# Side-chain swaps in a minibinder against the EccC3 FtsK domain

The binder covers a largely helical surface, bordered by loops, on the FtsK domain of EccC3, an ESX-3 secretion system protein from Mycobacterium tuberculosis. This surface mixes hydrophobic side chains with polar and acidic ones.

The target sequence is: GEPLMFDLKDEAEGGMGPHGLMIGMTGSGKSQTLMSILLSLLTTHSAERLIVIYADFKGEAGADSFRDFPQVVAVISNMAEKKSLADRFADTLRGEVARREMLLREAGRKVQGSAFNSVLEYENAIAAGHSLPPIPTLFVVADEFTLMLADHPEYAELFDYVARKGRSFRIHILFASQTLDVGKIKDIDKNTAYRIGLKVASPSVSR

The starting design, a helical minibinder of 63 residues, is: DDEQLKKAAEKVLDFYAEEDIETVVRSLLYMYKRFKKAGDYRLARIFKSLYIYYKRKWRRRRR

In silico complex, binder last:
């Protein structure tokens, strides 16, 4: 098939879900497309607007090349060989969702007497003049995720959980694979969208 | 700053150019044109500089 089209859309314009799937019909074509997507995001967004976790389950050296960007807060590689690293990745994702839920709850109580339901509502409060720290979009690259799901089927439940919360909490996962596993892909297709809708509402950038 | 951004991008681009410098050059041209059309002339200049550098590198490899 054709390489996937990466389409960044305003959340308010009804973009498809917050997560994307990229499948490379040739291995080098997928890697180059991923490089292009990440460089575009990293050059157009500050760390206040975007943070990146790169999870590379086979330990390819390409992930390390991104570490000099301040938005890249973690590179977790070689998880196929070390279960503790895979568990740490899963715990990091669960923790980030919980942290964002707490931030929305506390800020909502302060501003409106009840929890905010989304980062969009939180950002609207910043635009209205409330003093709240920014919440960056979390962009997670899960490279070779089909291999991880084969070794750790419990991660399917985690990714489903993040898919349900991701739009509200500005957590976006790009699932990337160099191979197509029709059975595993079918389950993921039912639970995630093909396109990533990234909206970064920028409160006035102050220096 | 712009120099640090360019150096970080070069580290990434060097890695990917080892396998497929033609695609790296094409991606850089696309990014340059996209930023120029969007009016982000700072980023357009950075990616134009990167494009010229890697295009020259690609031509040397073909000789």
């Amino acid at each position: 098939g054709e390489p996937l089209m990466f389409d960044l859309k305003d959340e308010a314009e009804g973009g498809m879900g917050p997560h994307g799937l990229m499948i490379g019909m040739t291995g080098s074509g997928k890697s180059q497309t991923l490089m292009s997507i990440l460089l575009s995001l990293l050059t157009t967004h500050s760390a206040e607007r975007l943070i990146v976790i790169y999870a590379d389950f086979k330990g390819e050296a390409g992930a390390d090349s991104f570490r000099d960007f301040p938005q890249v807060v973690a590179v977790i590689s070689n998880m196929a060989e070390k279960k503790s690293l895979a568990d740490r990745f899963a715990d990091t994702l669960r923790g980030e969702v919980a942290r964002r839920e707490m931030l929305l709850r506390e800020a909502g109580r302060k501003v409106q007497g009840s929890a905010f339901n989304s980062v969009l509502e939180y950002e609207n409060a910043i635009a209205a003049g409330h003093s709240l720290p920014p919440i960056p979009t979390l962009f997670v690259v899960a490279d070779e995720f089909t291999l991880m799901l084969a070794d750790h089927p419990e991660y399917a439940e985690l990714f489903d959980y993040v898919a349900r919360k991701g739009r509200s909490f500005r957590i976006h996962i790009l699932f990337a694979s160099q191979t197509l596993d029709v059975g595993k892909i079918k389950d993921i297709d039912k639970n995630t969208a093909y396109r990533i809708g990234l909206k970064v509402a920028s409160p006035s950038v102050s220096r | 700053d712009d120099e640090q951004l360019k150096k970080a991008a070069e580290k990434v681009l060097d890695f990917y150019a080892e396998e497929d410098i033609e695609t790296v050059v094409r991606s850089l041209l696309y990014m340059y044109k996209r930023f120029k059309k969007a009016g982000d002339y700072r980023l357009a200049r950075i990616f134009k500089s990167l494009y010229i550098y890697y295009k020259r590198k690609w031509r040397r490899r073909r000789r």

All structures and effects on binding described here are computed predictions, not laboratory measurements. Each step makes one swap in the template, meaning the best design so far, and is judged against it.

## Step 1: Y16F

Binder Y16 lies in helix 1, with unknown contacts because the starting design cannot be placed reliably on the target. With phenylalanine here, the design scores below the template and is set aside. Its placement is also uncertain, so no contact explains the decline.

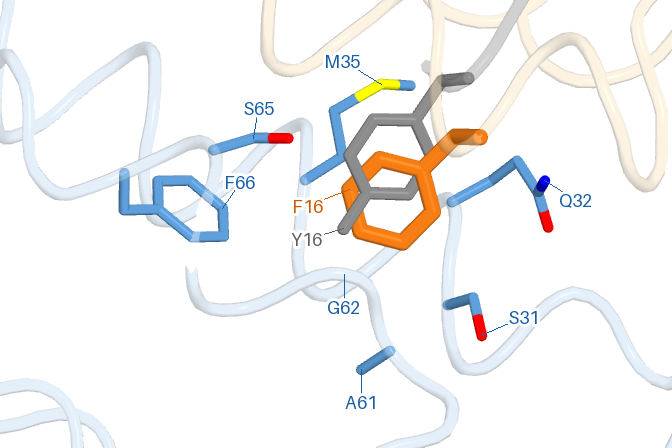
Y16F, with the old side chain in gray, the new one in orange, and target residues including S31, M35 and F66 in blue. Dashes in these pictures mark polar contacts in a single prediction; some don't hold up in repeat predictions, and the text doesn't count them.

## Step 2: A8R

Binder A8, also in helix 1, likewise has no assignable partners. Arginine increases predicted affinity greatly, and this design becomes the template. The binder now has a defined position, with R8 lying against target D68, F69 and P70 and hydrogen bonding to the D68 backbone. A long, positive side chain probably suits this acidic loop in a way that a methyl group cannot.

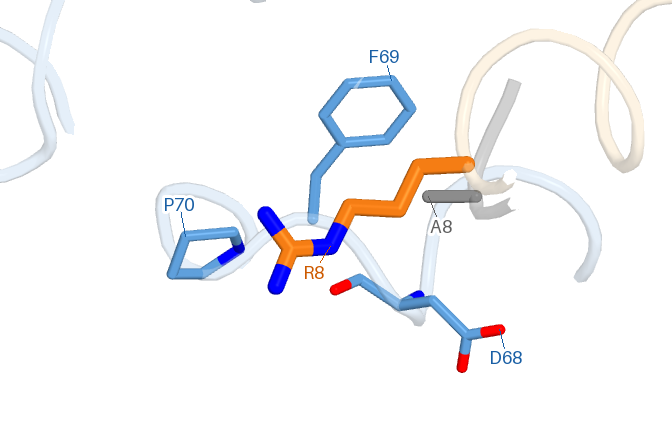
A8R beside target D68, F69 and P70.

## Step 3: Y16F

In the new template, binder Y16 rests against target S31, Q32, M35 and F66, with a backbone hydrogen bond to Q32. Removing its hydroxyl again weakens the modelled interaction, so tyrosine stays. F16 keeps those neighbours and adds target A61, but binder S27 loses its hydrogen bond to target S36. A polar tip may matter in this partly polar site.

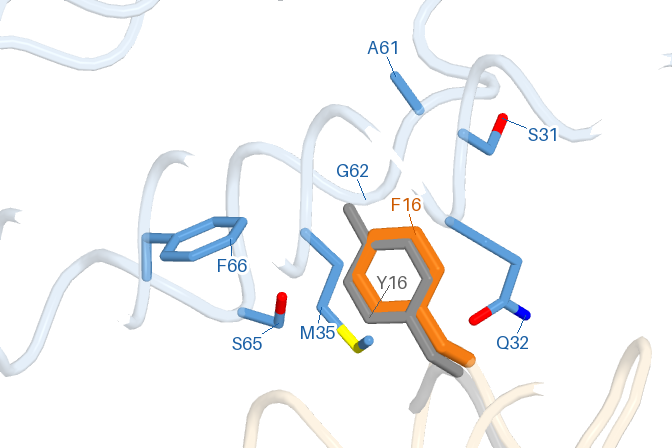
Y16F among target S31, Q32, M35, A61 and F66.

## Step 4: F15Q

The ring of binder F15, in helix 1, covers target A61, G62 and S65. The glutamine variant scores far below the template and is dropped. It no longer docks in any dependable way, which suggests that a broad, nonpolar ring over these small residues helps seat the whole binder.

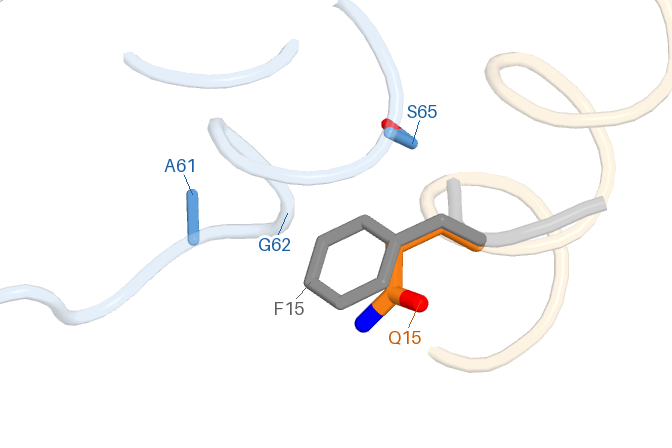
F15Q with target A61, G62 and S65.

## Step 5: R34H

Binder R34, in helix 2, forms a salt bridge with target D7. Histidine leaves predicted affinity about the same, and the template stands. H34 touches target M5 and S204 instead, so the salt bridge seems either dispensable or offset by the new packing.

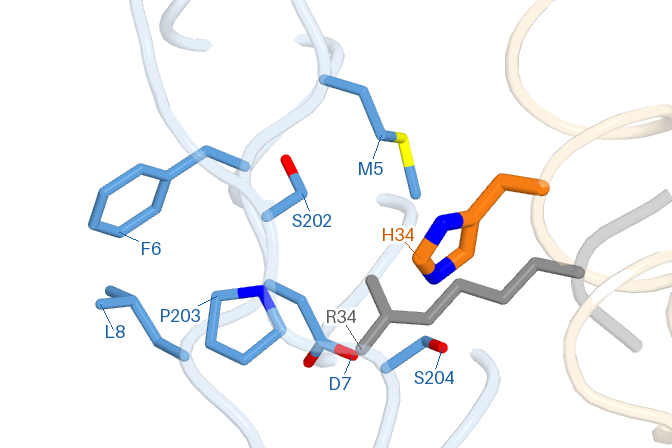
R34H near target M5, D7 and S204.

## Step 6: A9I

From helix 1, binder A9 only grazes target L39 and F69. The modelled interaction gets stronger with isoleucine, which joins R8 in the template. I9 meets target L39 and T43. Binder V12 and M31 also gain contact with L39, although binder L13 and F47 lose it. The larger aliphatic group plausibly fills space beside this hydrophobic residue.

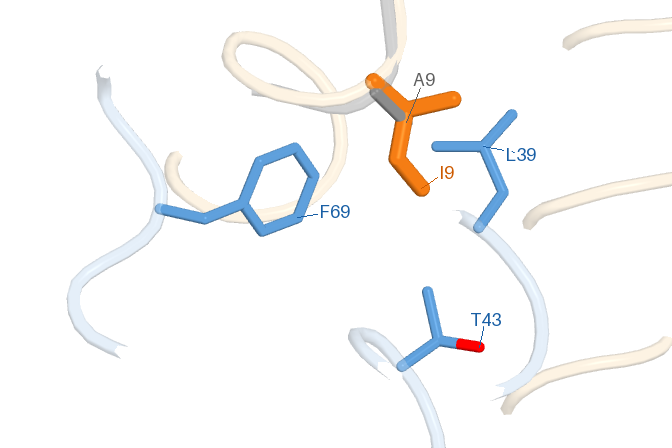
A9I facing target L39, T43 and F69.

## Step 7: Y30F

Binder Y30, in helix 2, has no consistent partner on the target. Predicted affinity decreases when it becomes phenylalanine, and the swap is discarded. F30 finds no steady partner either, and the scattered shifts elsewhere do not clearly explain the result.

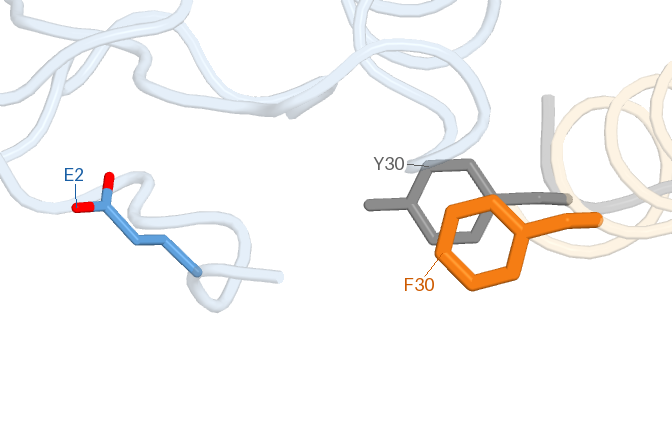
Y30F shown with target E2.

## Step 8: R8I

Binder R8 lies along target D68, F69 and P70, hydrogen bonded to the D68 backbone. Isoleucine makes the modelled interaction much weaker, so arginine remains. I8 still touches D68 and F69, but the hydrogen bond and the P70 contact are gone, and binder K11 no longer rests on D68. A short, branched, uncharged group appears poorly matched to the acidic loop.

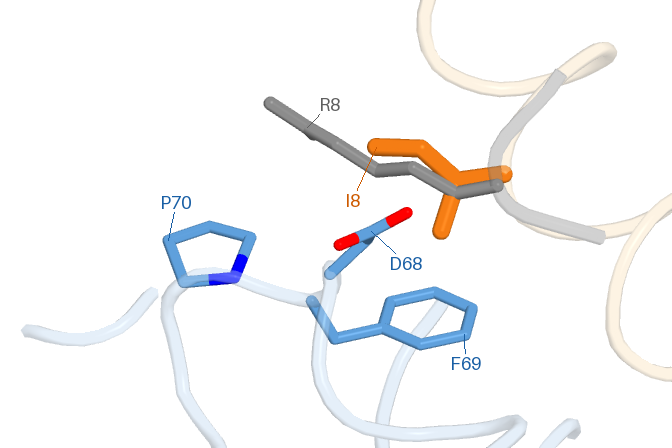
R8I next to target D68, F69 and P70.

## Step 9: T23G

Binder T23, in helix 2, leans on target Q32. The glycine variant scores slightly above the template and replaces it, carrying R8 and I9 along. G23 hardly reaches Q32, but binder S27 now hydrogen bonds to that residue, and binder R34 meets target M5. Glycine usually costs helix stability, yet removing the side chain here may give Q32 room to reach the serine.

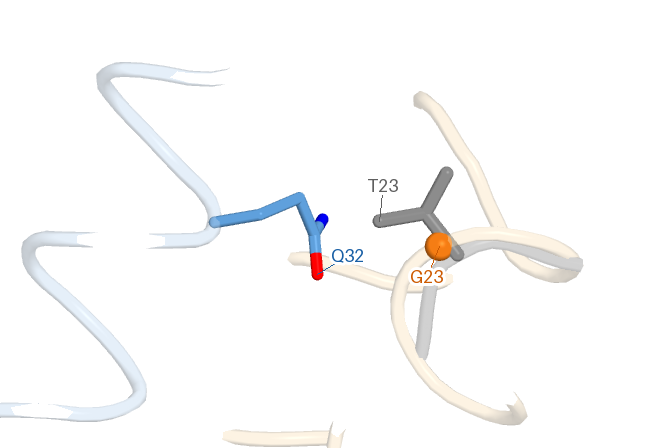
T23G beside target Q32.

## Step 10: Y30F

With G23 in place, binder Y30 brushes target E2 and P3. This time phenylalanine scores about level with the template, and it is not adopted. F30 settles against target M5, perhaps making up for the missing hydroxyl. The contrast with step 7 suggests that a swap's effect depends on the design that receives it.

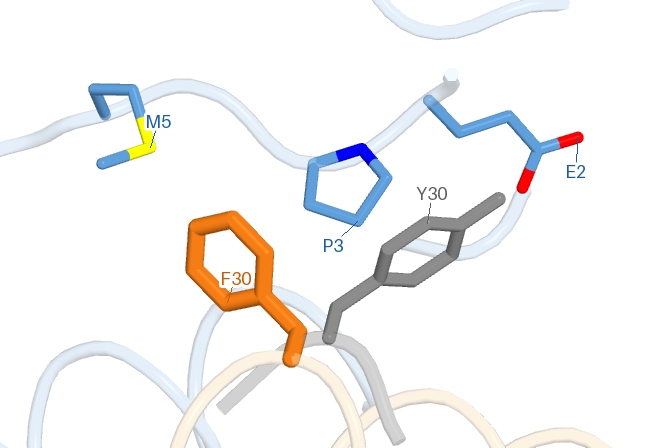
Y30F with target E2, P3 and M5.

## Step 11: R8K

Lysine replaces binder R8, which contacts target D68, F69 and P70 and bonds to the D68 backbone. Predicted affinity is essentially unchanged, and the template keeps arginine. K8 touches D68 and F69 but lacks the hydrogen bond and the P70 contact, just as isoleucine does. Since those two swaps fare so differently, positive charge on a flexible chain probably matters more than either lost contact.

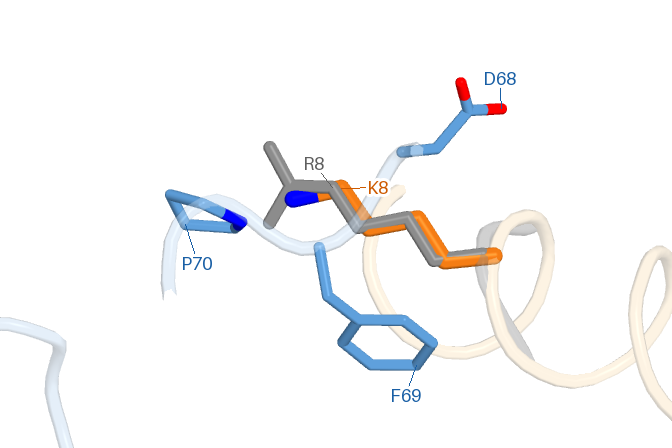
R8K alongside target D68, F69 and P70.

## Step 12: F47Y

Binder F47, in helix 3, sits against target T43. The modelled interaction holds steady with tyrosine, which is not carried forward. Y47 hydrogen bonds to T43, apparently an even trade, since threonine offers both a methyl group for packing and a hydroxyl for bonding.

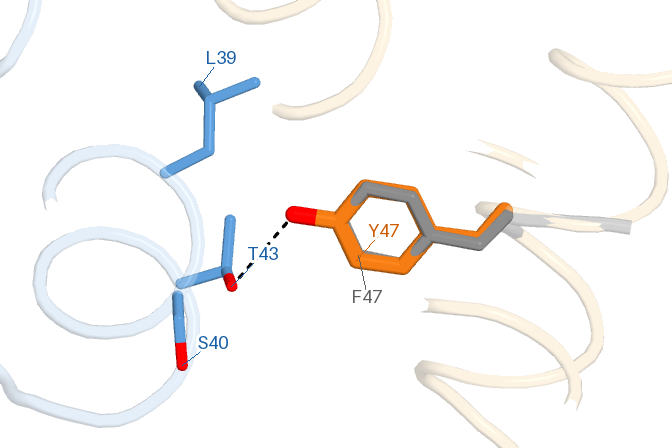
F47Y near target L39, S40 and T43.

## Step 13: Y16Q

Binder Y16 now contacts target S31, M35 and F66. Glutamine makes little difference to predicted affinity, and tyrosine is retained. Q16 hydrogen bonds to S31 and stays against M35. Taken with the phenylalanine results, this suggests that a polar end counts for more here than an aromatic ring.

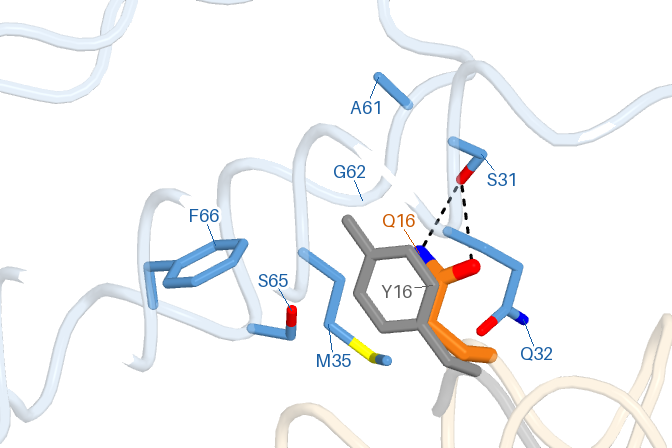
Y16Q among target S31, Q32, M35 and F66.

## Step 14: V12T

Binder V12, in helix 1, nestles among target M35, L39, S65 and F66. A slight decrease in predicted affinity follows the swap to threonine, so valine stays. T12 gains a hydrogen bond to the S65 backbone but loses contact with M35. The two side chains are similar in shape, so the small penalty may come from burying a hydroxyl among mostly hydrophobic neighbours.

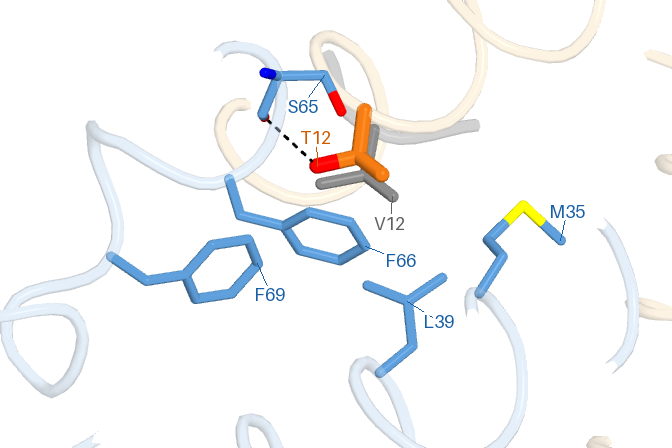
V12T with target M35, L39, S65 and F66.

## Step 15: M31L

Binder M31 reaches from helix 2 to target L39. The leucine variant scores on a par with the template, which is kept. L31 makes only glancing contact with target M5, S36, L39 and S40. Gains elsewhere may compensate, as binder V24 meets target M35 and binder Y30 bonds to the backbone of target P3.

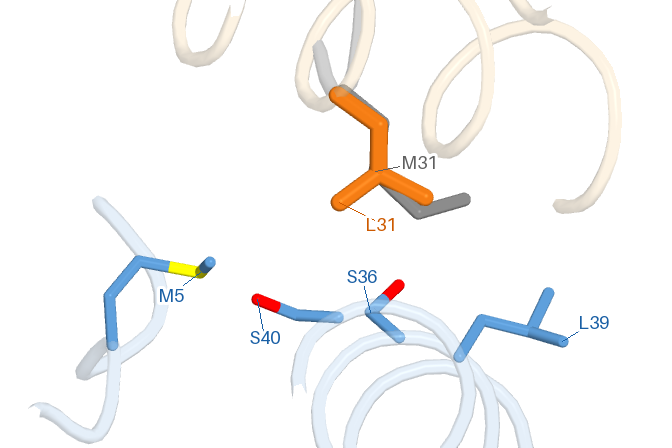
M31L near target M5, S36, L39 and S40.

## Step 16: M31W

The same binder methionine, resting on target L39, becomes tryptophan. Predicted affinity decreases sharply, and the swap is rejected. W31 spreads across target M35, S36 and L39, but binder Y16 parts from target F66, binder S27 loses its bond to target S36, and binder R34 leaves target M5. The bulky ring probably pushes neighbouring parts of the interface out of position.

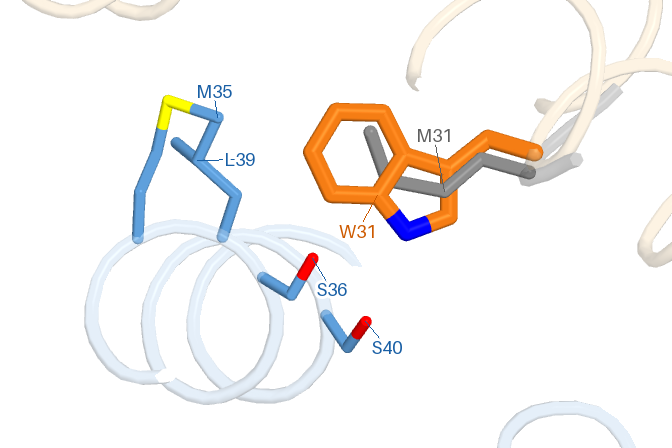
M31W facing target M35, S36, L39 and S40.

## Step 17: R8W

Tryptophan takes the place of binder R8 against target D68, F69 and P70. The modelled interaction gets weaker, and arginine is kept. W8 touches the same residues without the backbone hydrogen bond, and binder K11 loses its packing against D68. Covering the loop with a large ring seems not to substitute for positive charge.

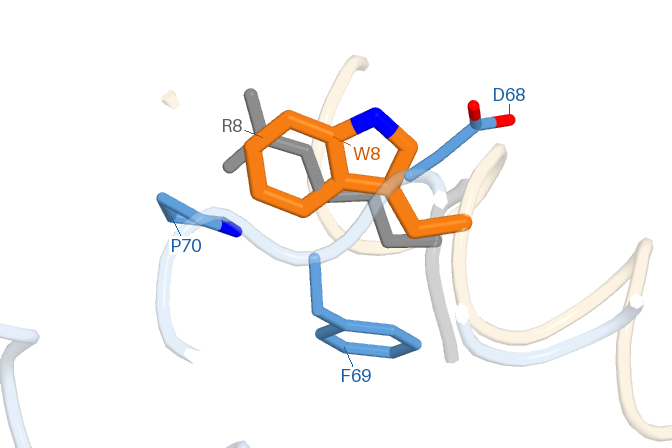
R8W beside target D68, F69 and P70.

## The design with A8R, A9I and T23G

The best design overall carries A8R, A9I and T23G. It scores far above the starting design, and its interface is predicted with confidence.

Its sequence is: DDEQLKKRIEKVLDFYAEEDIEGVVRSLLYMYKRFKKAGDYRLARIFKSLYIYYKRKWRRRRR

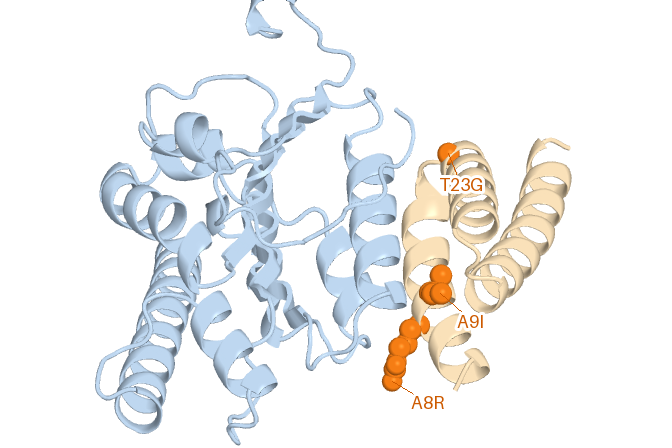
The whole complex, with the target in pale blue, the binder in pale orange, and the A8R, A9I and T23G positions as orange spheres.

## What the target wants from a binder

Binder helix 1 carries much of the predicted interface. The predictions favor a long, positive side chain, arginine or lysine, at position 8 beside target D68, which also forms a salt bridge with binder K11. They favor aliphatic groups at positions 9 and 12 around target L39, and phenylalanine at position 15 over target G62 and S65. Position 16 does best with a polar tip, from tyrosine or glutamine, near target S31.

In binder helix 2, the predictions slightly favor glycine at position 23, with binder S27 bonding to target Q32 and S36. Position 31 suits a medium-sized hydrophobic residue such as methionine or leucine. Position 34 tolerates histidine, and position 47 in helix 3 tolerates tyrosine, while tyrosine is the safer choice at position 30.

The swaps to avoid most are isoleucine at position 8, glutamine at 15 and tryptophan at 31. The predictions also disfavor tryptophan at 8, phenylalanine at 16 and, mildly, threonine at 12.